Side-chain swaps in a nanobody against an ALFIN-LIKE protein

The starting design is a 117-residue nanobody (VHH) that the modelling cannot place on its target with any confidence. That target is the PHD finger protein ALFIN-LIKE from flowering plants (Mesangiospermae), possibly just one domain of it.

Target sequence: MDGGAPYNPRTVEEVFRDFKGRRAGLIKALTTDVEEFYQQCDPEKENLCLYGFPSEQWEVNLPAEEVPPELPEPALGINFARDGMQEKDWLSLVAVHSDVWLLSVAFYFGARFGFDKTDSEGLGMIFNSLSLI

Starting nanobody: QVQLAESGGGLVQPGGSLRLSCSASGGNFDYMRMGWYRQAPGKQRELVASISSSRSGSTNYADSVKGRFTISRDNVEKRVYLEMNNLKPEDTAVYYCNAQSILGDYWGQGTQVTVSS

All structures and binding outcomes here are computed, with no affinity measurement behind them. Residues are numbered sequentially along each chain, not by an antibody scheme. Each mutant is built on the best design so far and compared with it, and the swapped residues always belong to the nanobody.

1. Alanine in place of Ser50 in CDR2, with glycine in place of Gln100 in CDR3, is predicted to impair binding. Both swaps remove a side chain's ability to hydrogen bond. Neither this mutant nor its parent has a reliable placement, though, so contacts cannot explain the difference. The starting design stays.

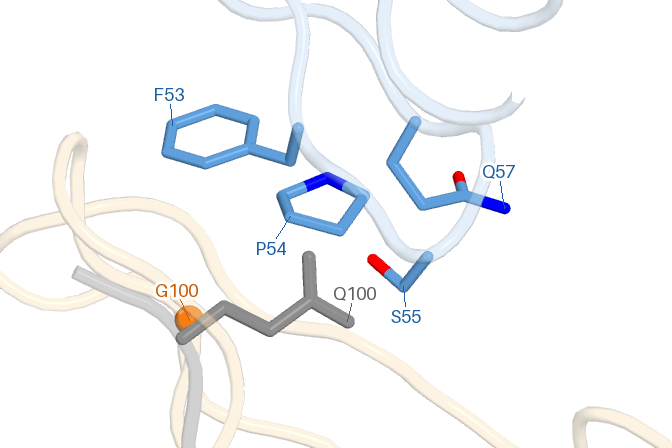
Glycine in place of Gln100 near target Phe53, Pro54, Ser55 and Gln57, with the old side chain in gray, the new in orange and target residues in blue. Each close-up shows one of several predicted models, with close polar atoms joined by dashes; a bond that most other predictions lack is treated as absent in the text.

2. With phenylalanine in place of Gln100 and threonine in place of Asp105, both in CDR3, the nanobody is a poorer predicted binder. The loop gains an aromatic ring and loses a negative charge, but how it meets the target remains uncertain. Neither swap is kept.

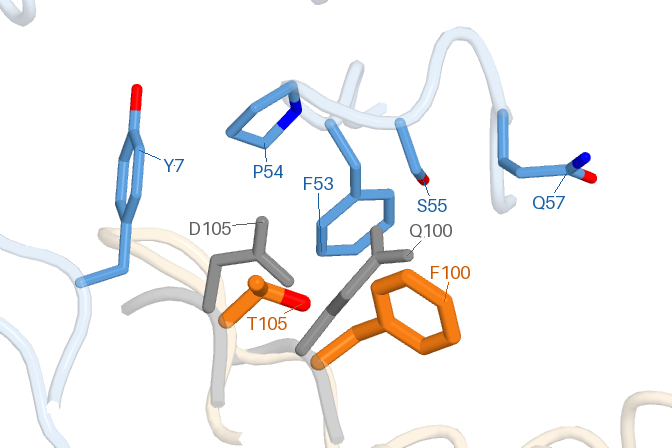
Phenylalanine in place of Gln100 and threonine in place of Asp105, with target Tyr7, Phe53, Ser55 and Gln57.

3. Lysine in place of Arg33 in CDR1 and arginine in place of Ser52 in CDR2 are together predicted to impair binding. The pair adds positive charge and puts a long side chain where a short one was. Again there is no dependable interface to interpret, and the starting design remains the best design so far.

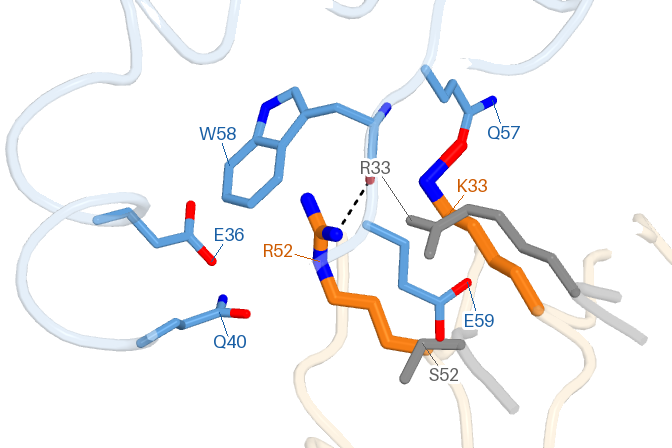
Lysine in place of Arg33 and arginine in place of Ser52, with target Glu36, Gln57, Trp58 and Glu59.

4. Glycine in place of Ser52 and glutamate in place of Ser53, both in CDR2, make a better predicted binder. A definite binding position now emerges, with CDR2 against a strand of the target. Gly52 only grazes the target's Glu59, while Glu53 hydrogen bonds to the target's Asn61. Glu53 also lies close to Glu59, a pairing of like charges that would normally be unfavorable. Perhaps the hydrogen bond outweighs it, or glycine lets the loop settle closer; this mutant cannot separate the two. Both swaps carry forward.

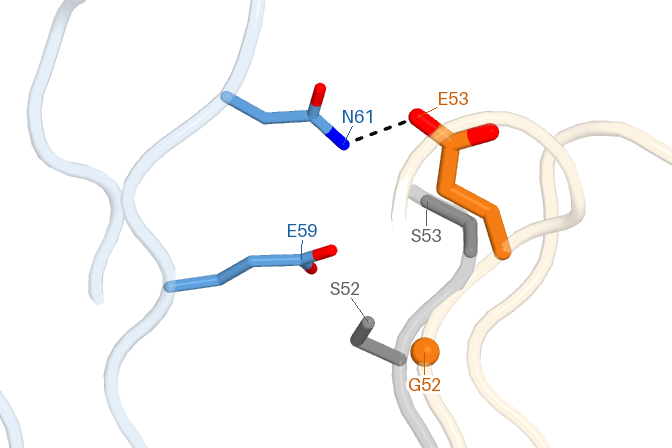
Glutamate in place of Ser53 and glycine in place of Ser52, with target Glu59 and Asn61.

5. This mutant has lysine in place of Ser58 in CDR2 and, in CDR3, glutamate in place of Gln100, lysine in place of Ser101 and valine in place of Leu103. It is predicted to improve binding. Ser58 had no lasting contact, whereas Lys58 forms salt bridges with the target's Asp33 and Glu36. Lys101 pairs with the target's Glu66, where serine merely brushed Phe53. Glu100 keeps glutamine's hydrogen bond to the target's Ser55, adds bonding to its backbone and rests against Phe53. Val103 gives up leucine's contacts with the target's Pro68, Leu71 and Tyr108, retaining Phe109.

Elsewhere, the nanobody's Arg33 settles against target Phe53 and Glu59, and its Gly104 gains a backbone hydrogen bond to target Asn8. Its Asn28 lets go of target Glu66, and its Ser50 loses a bond to target Gln57. Matching lysines to acidic patches is a plausible source of the gain, but no swap is tested alone. All four are kept.

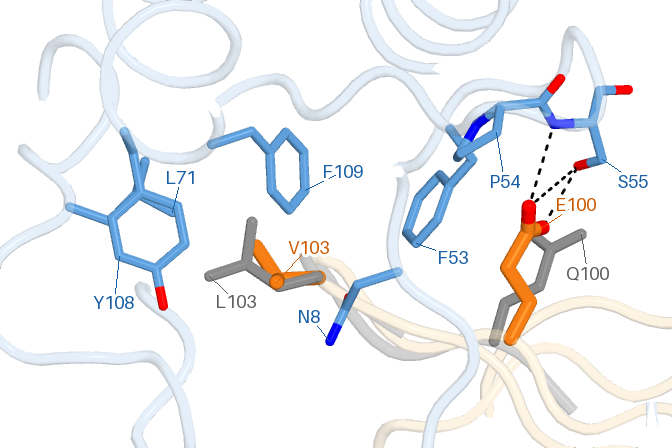
Valine in place of Leu103 and glutamate in place of Gln100, with target Phe53, Ser55, Leu71, Tyr108 and Phe109.

6. Leucine in place of Gly104 and asparagine in place of Tyr106, both in CDR3, are predicted to impair binding severely. The complex no longer has a clear arrangement. In the parent, Gly104 bonds through its backbone to the target's Asn8, and Tyr106 lies against the target's Gly4, Ala5 and Pro6. Leucine may crowd that close backbone approach, and asparagine lacks the broad ring that suits a proline surface. Mutant 5 remains the best design so far.

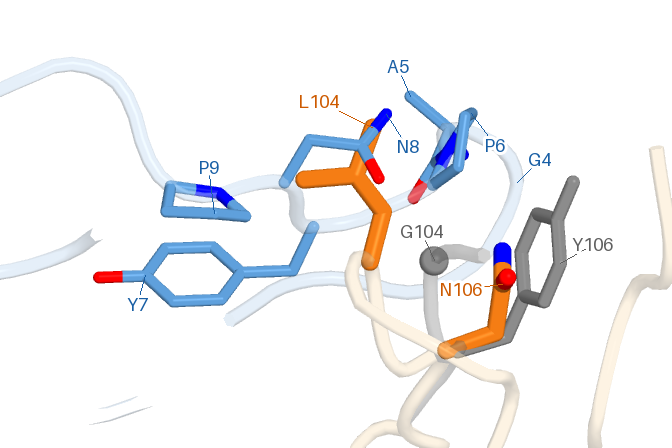
Asparagine in place of Tyr106 and leucine in place of Gly104, overlaid on the earlier design's pose, with target Gly4 through Pro9.

7. Lysine in place of both Tyr31 and Arg33 in CDR1, tryptophan in place of Lys58 and arginine in place of Tyr106 give a much poorer predicted binder. Its placement becomes uncertain. Tyr31 only skimmed the target's Glu65, but the others did more. Arg33 lay against target Phe53 and Gln57 and paired with Glu59, Lys58 held salt bridges that tryptophan cannot make, and Tyr106 covered the target's N-terminal stretch. Too much changes to blame one swap, and all are dropped.

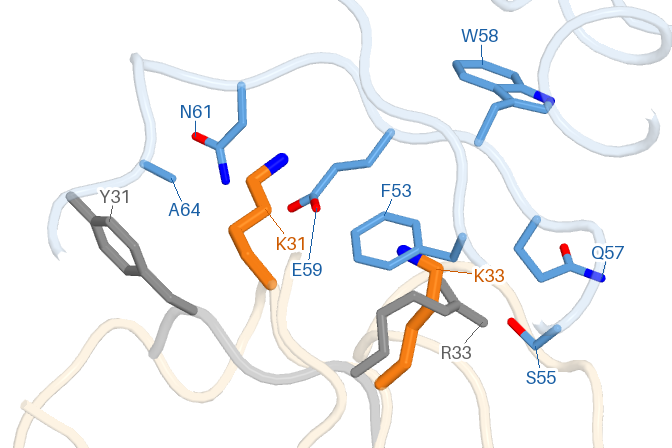
Lysine in place of Arg33 and of Tyr31, with target Phe53, Gln57, Glu59 and Asn61.

8. Predicted binding is greatly impaired with aspartate in place of Ser56 in CDR2 and leucine in place of Tyr106. The mutant has no settled position. Ser56 hydrogen bonded to the target's Glu59, which would be expected to repel aspartate. Leucine is hydrophobic but may be a poor substitute for a flat ring against the target's Ala5 and Pro6. The pair is discarded.

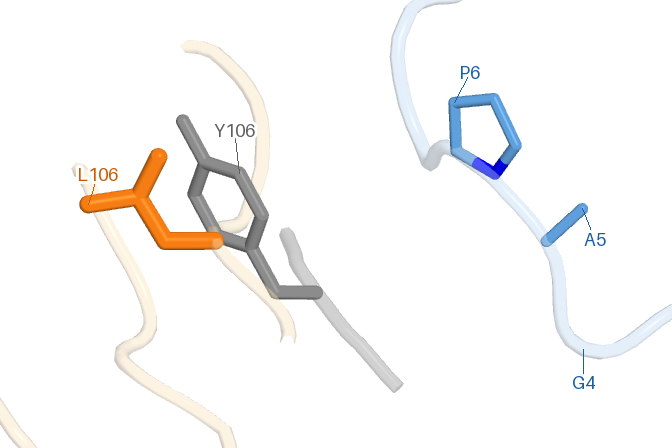
Leucine in place of Tyr106, with target Gly4, Ala5 and Pro6.

9. The mutant with leucine in place of Gly52 and serine in place of Arg55, both in CDR2, is a far poorer predicted binder. No trustworthy placement survives. Gly52 sat just within reach of the target's Glu59, where leucine may not fit. Arg55 hydrogen bonded to the target's Asn61, probably beyond serine's reach. Removing its positive charge from beside the target's Lys45 evidently does not compensate, and neither swap stays.

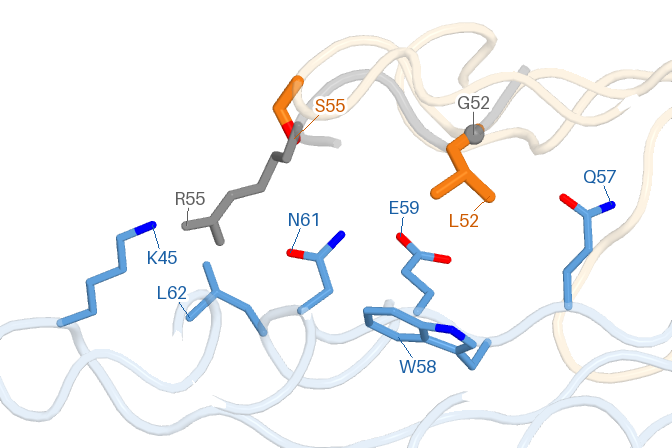
Serine in place of Arg55 and leucine in place of Gly52, with target Lys45, Glu59 and Asn61.

10. Histidine in place of both Glu53 and Gly104 is predicted to impair binding sharply. The model loses its defined interface. Glu53 had lain against the target's Glu59, bonding to it through the backbone and also bonding to Asn61. Histidine should ease the charge repulsion there, so a ring crowding the approach to the target's Asn8 at position 104 seems the likelier problem, though that is an inference. Both swaps are dropped.

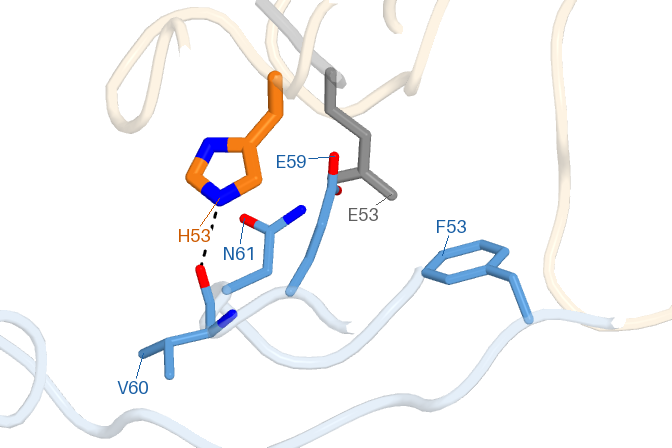
Histidine in place of Glu53, with target Phe53, Glu59, Val60 and Asn61.

11. Aspartate in place of Ile102 and isoleucine in place of Gly104, both in CDR3, yield a much poorer predicted binder. Where it sits is again unclear. Ile102 nestled against the target's Tyr51, Phe53 and Val67, with its backbone bonded to Arg22. A charged group is ill suited to that hydrophobic patch, and a branched side chain at position 104 may obstruct the bond to target Asn8. Mutant 5 stands.

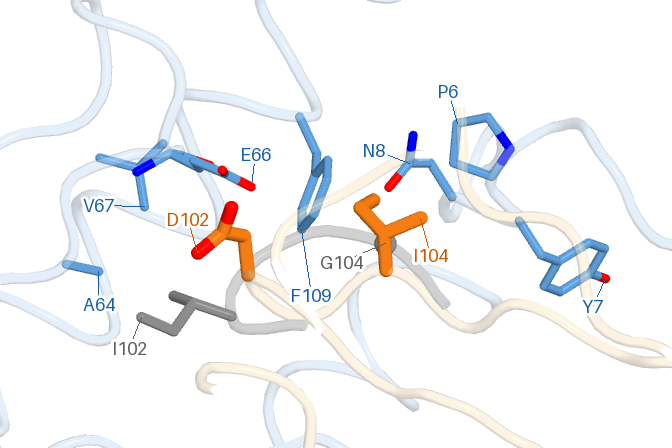
Aspartate in place of Ile102 and isoleucine in place of Gly104, overlaid on the earlier design's pose, with target Tyr7, Asn8, Val67 and Phe109.

12. With tyrosine in place of Glu100 and phenylalanine in place of Lys101, binding is predicted to be heavily impaired. The nanobody cannot be reliably positioned. Glu100 hydrogen bonded to the target's Ser55, and Lys101 paired with its Glu66. Phenylalanine cannot make that salt bridge, and tyrosine probably cannot copy glutamate's bonding geometry. Neither is carried forward.

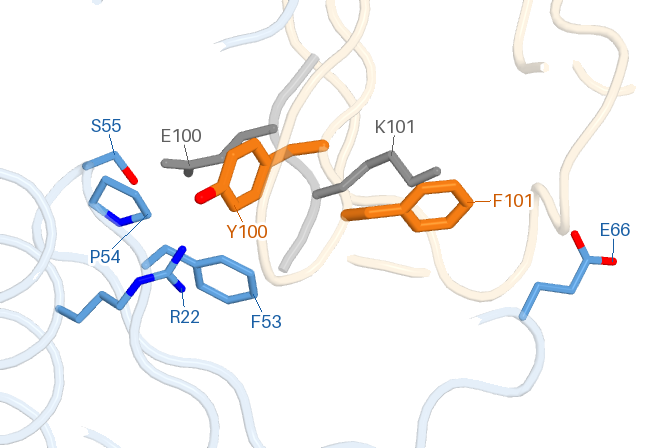
Tyrosine in place of Glu100 and phenylalanine in place of Lys101, with target Phe53, Ser55 and Glu66.

13. Histidine in place of Glu53, now with phenylalanine in place of Arg55, makes a far poorer predicted binder. This time the interface stays well defined. His53 removes the like-charge pairing and hydrogen bonds to the target's Glu59, Asn61 and the backbone of Val60. Phe55, however, makes only glancing contact with target Asn61, where arginine had a hydrogen bond. The nanobody's Ser56 also loses its bond to target Glu59, while its Asn28 gains one to target Glu65. The lost bonds may matter, but the contacts do not fully explain so large a drop. The swaps are not kept.

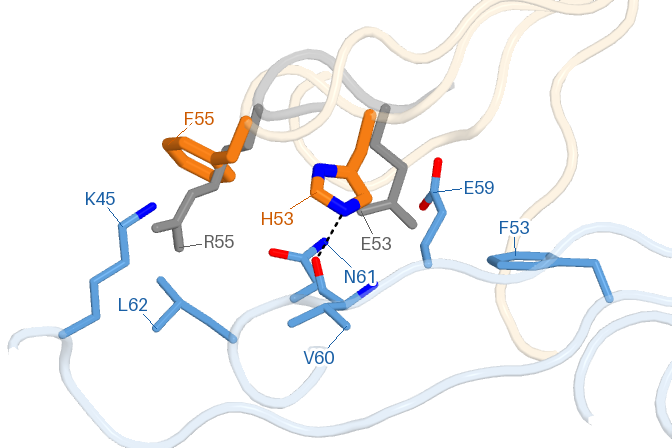
Histidine in place of Glu53 and phenylalanine in place of Arg55, with target Lys45, Glu59, Val60 and Asn61.

14. Valine in place of Arg33 and histidine in place of Lys58 are predicted to improve binding. Val33 keeps arginine's contact with the target's Phe53 and Gln57 but gives up the salt bridge to Glu59. His58 trades lysine's salt bridges for a hydrogen bond to target Glu36, contact with Trp58 and a backbone bond to Gln57. The nanobody's framework Leu47 now rests on target Ser55 and Glu56, and its Ser50 bonds to that serine's backbone. More compact side chains may allow a closer fit along the strand, outweighing the lost charge pairs. This becomes the best design so far.

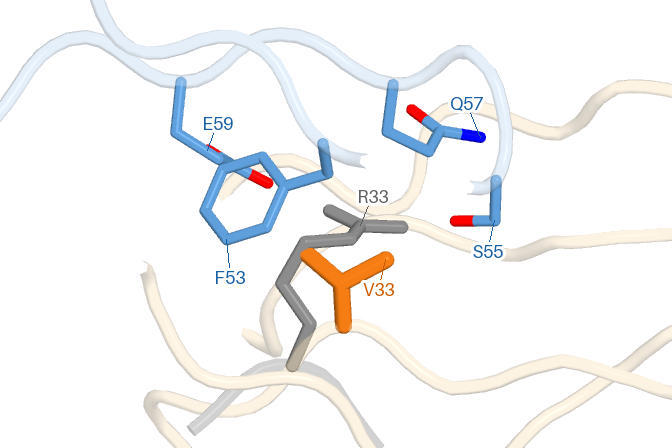
Valine in place of Arg33, with target Phe53, Ser55, Gln57 and Glu59.

15. Lysine in place of His58, together with serine in place of Asp105, gives a better predicted binder. Lysine loses histidine's hydrogen bond to target Glu36 but stays against Glu36 and Trp58 and keeps the backbone bond to Gln57. It also bonds to the backbone of target Trp58 and forms a salt bridge with Glu59, the former partner of the nanobody's Arg33. Ser105 preserves aspartate's backbone pairing with target Tyr7 and adds a side-chain bond to that same backbone. Either swap could be responsible, and both are kept.

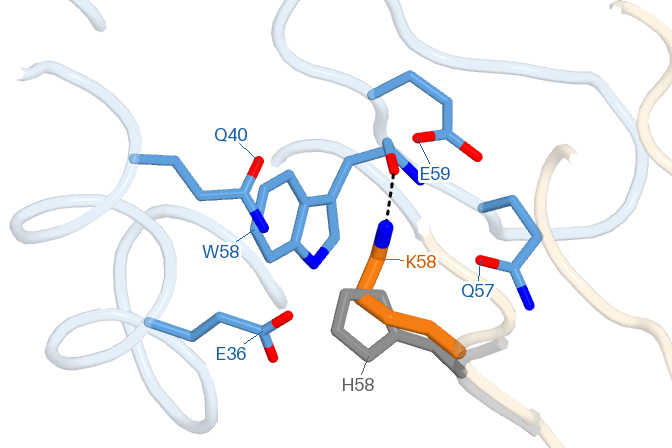
Lysine in place of His58, with target Glu36, Gln57, Trp58 and Glu59.

Mutant 15 is the best design overall, a far better predicted binder than the start, with a confidently modelled interface. It differs from the start at Val33, Gly52, Glu53, Lys58, Glu100, Lys101, Val103 and Ser105.

Final nanobody: QVQLAESGGGLVQPGGSLRLSCSASGGNFDYMVMGWYRQAPGKQRELVASIGESRSGKTNYADSVKGRFTISRDNVEKRVYLEMNNLKPEDTAVYYCNAEKIVGSYWGQGTQVTVSS

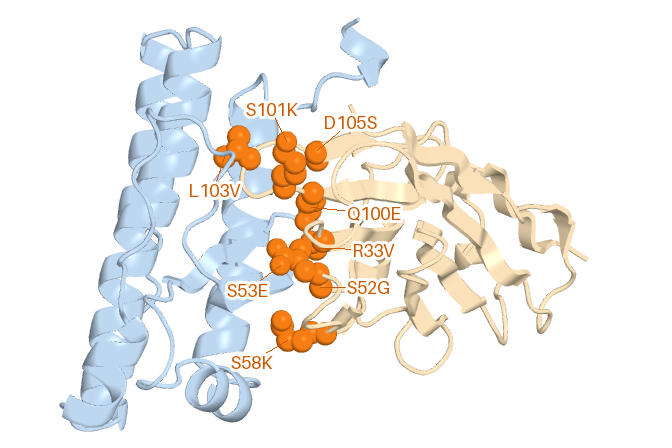
The whole final complex, with the target in pale blue, the nanobody in pale orange and side chains that differ from the start as orange spheres.

What does this target want? Since every mutant combines swaps, preferences at single positions are inferences. Along the target's Gln57 to Asn61 strand, the predictions favor a polar CDR2: Ser50, Glu53, Arg55 and Ser56 for hydrogen bonds, a tiny Gly52, and Lys58 to pair with target Glu59. Nearby, a compact Val33 suits target Phe53, while framework Leu47 and Asn60 add contact around target Ser55.

In CDR3, they favor Glu100 for bonding to target Ser55 and a positive Lys101 for target Glu66. Hydrophobic side chains belong at Ile102, against target Tyr51, Phe53, Val67 and Trp101, and at Val103, against target Pro68 and Phe109. Gly104, a small polar Ser105 and an aromatic Tyr106 follow the target's N-terminal stretch from Asn8 back to Gly4.

The predictions argue against bulk at nanobody positions 52 and 104, acidic groups at 56 and 102, aromatic rings at 55, 100 and 101, and giving up the ring at 106.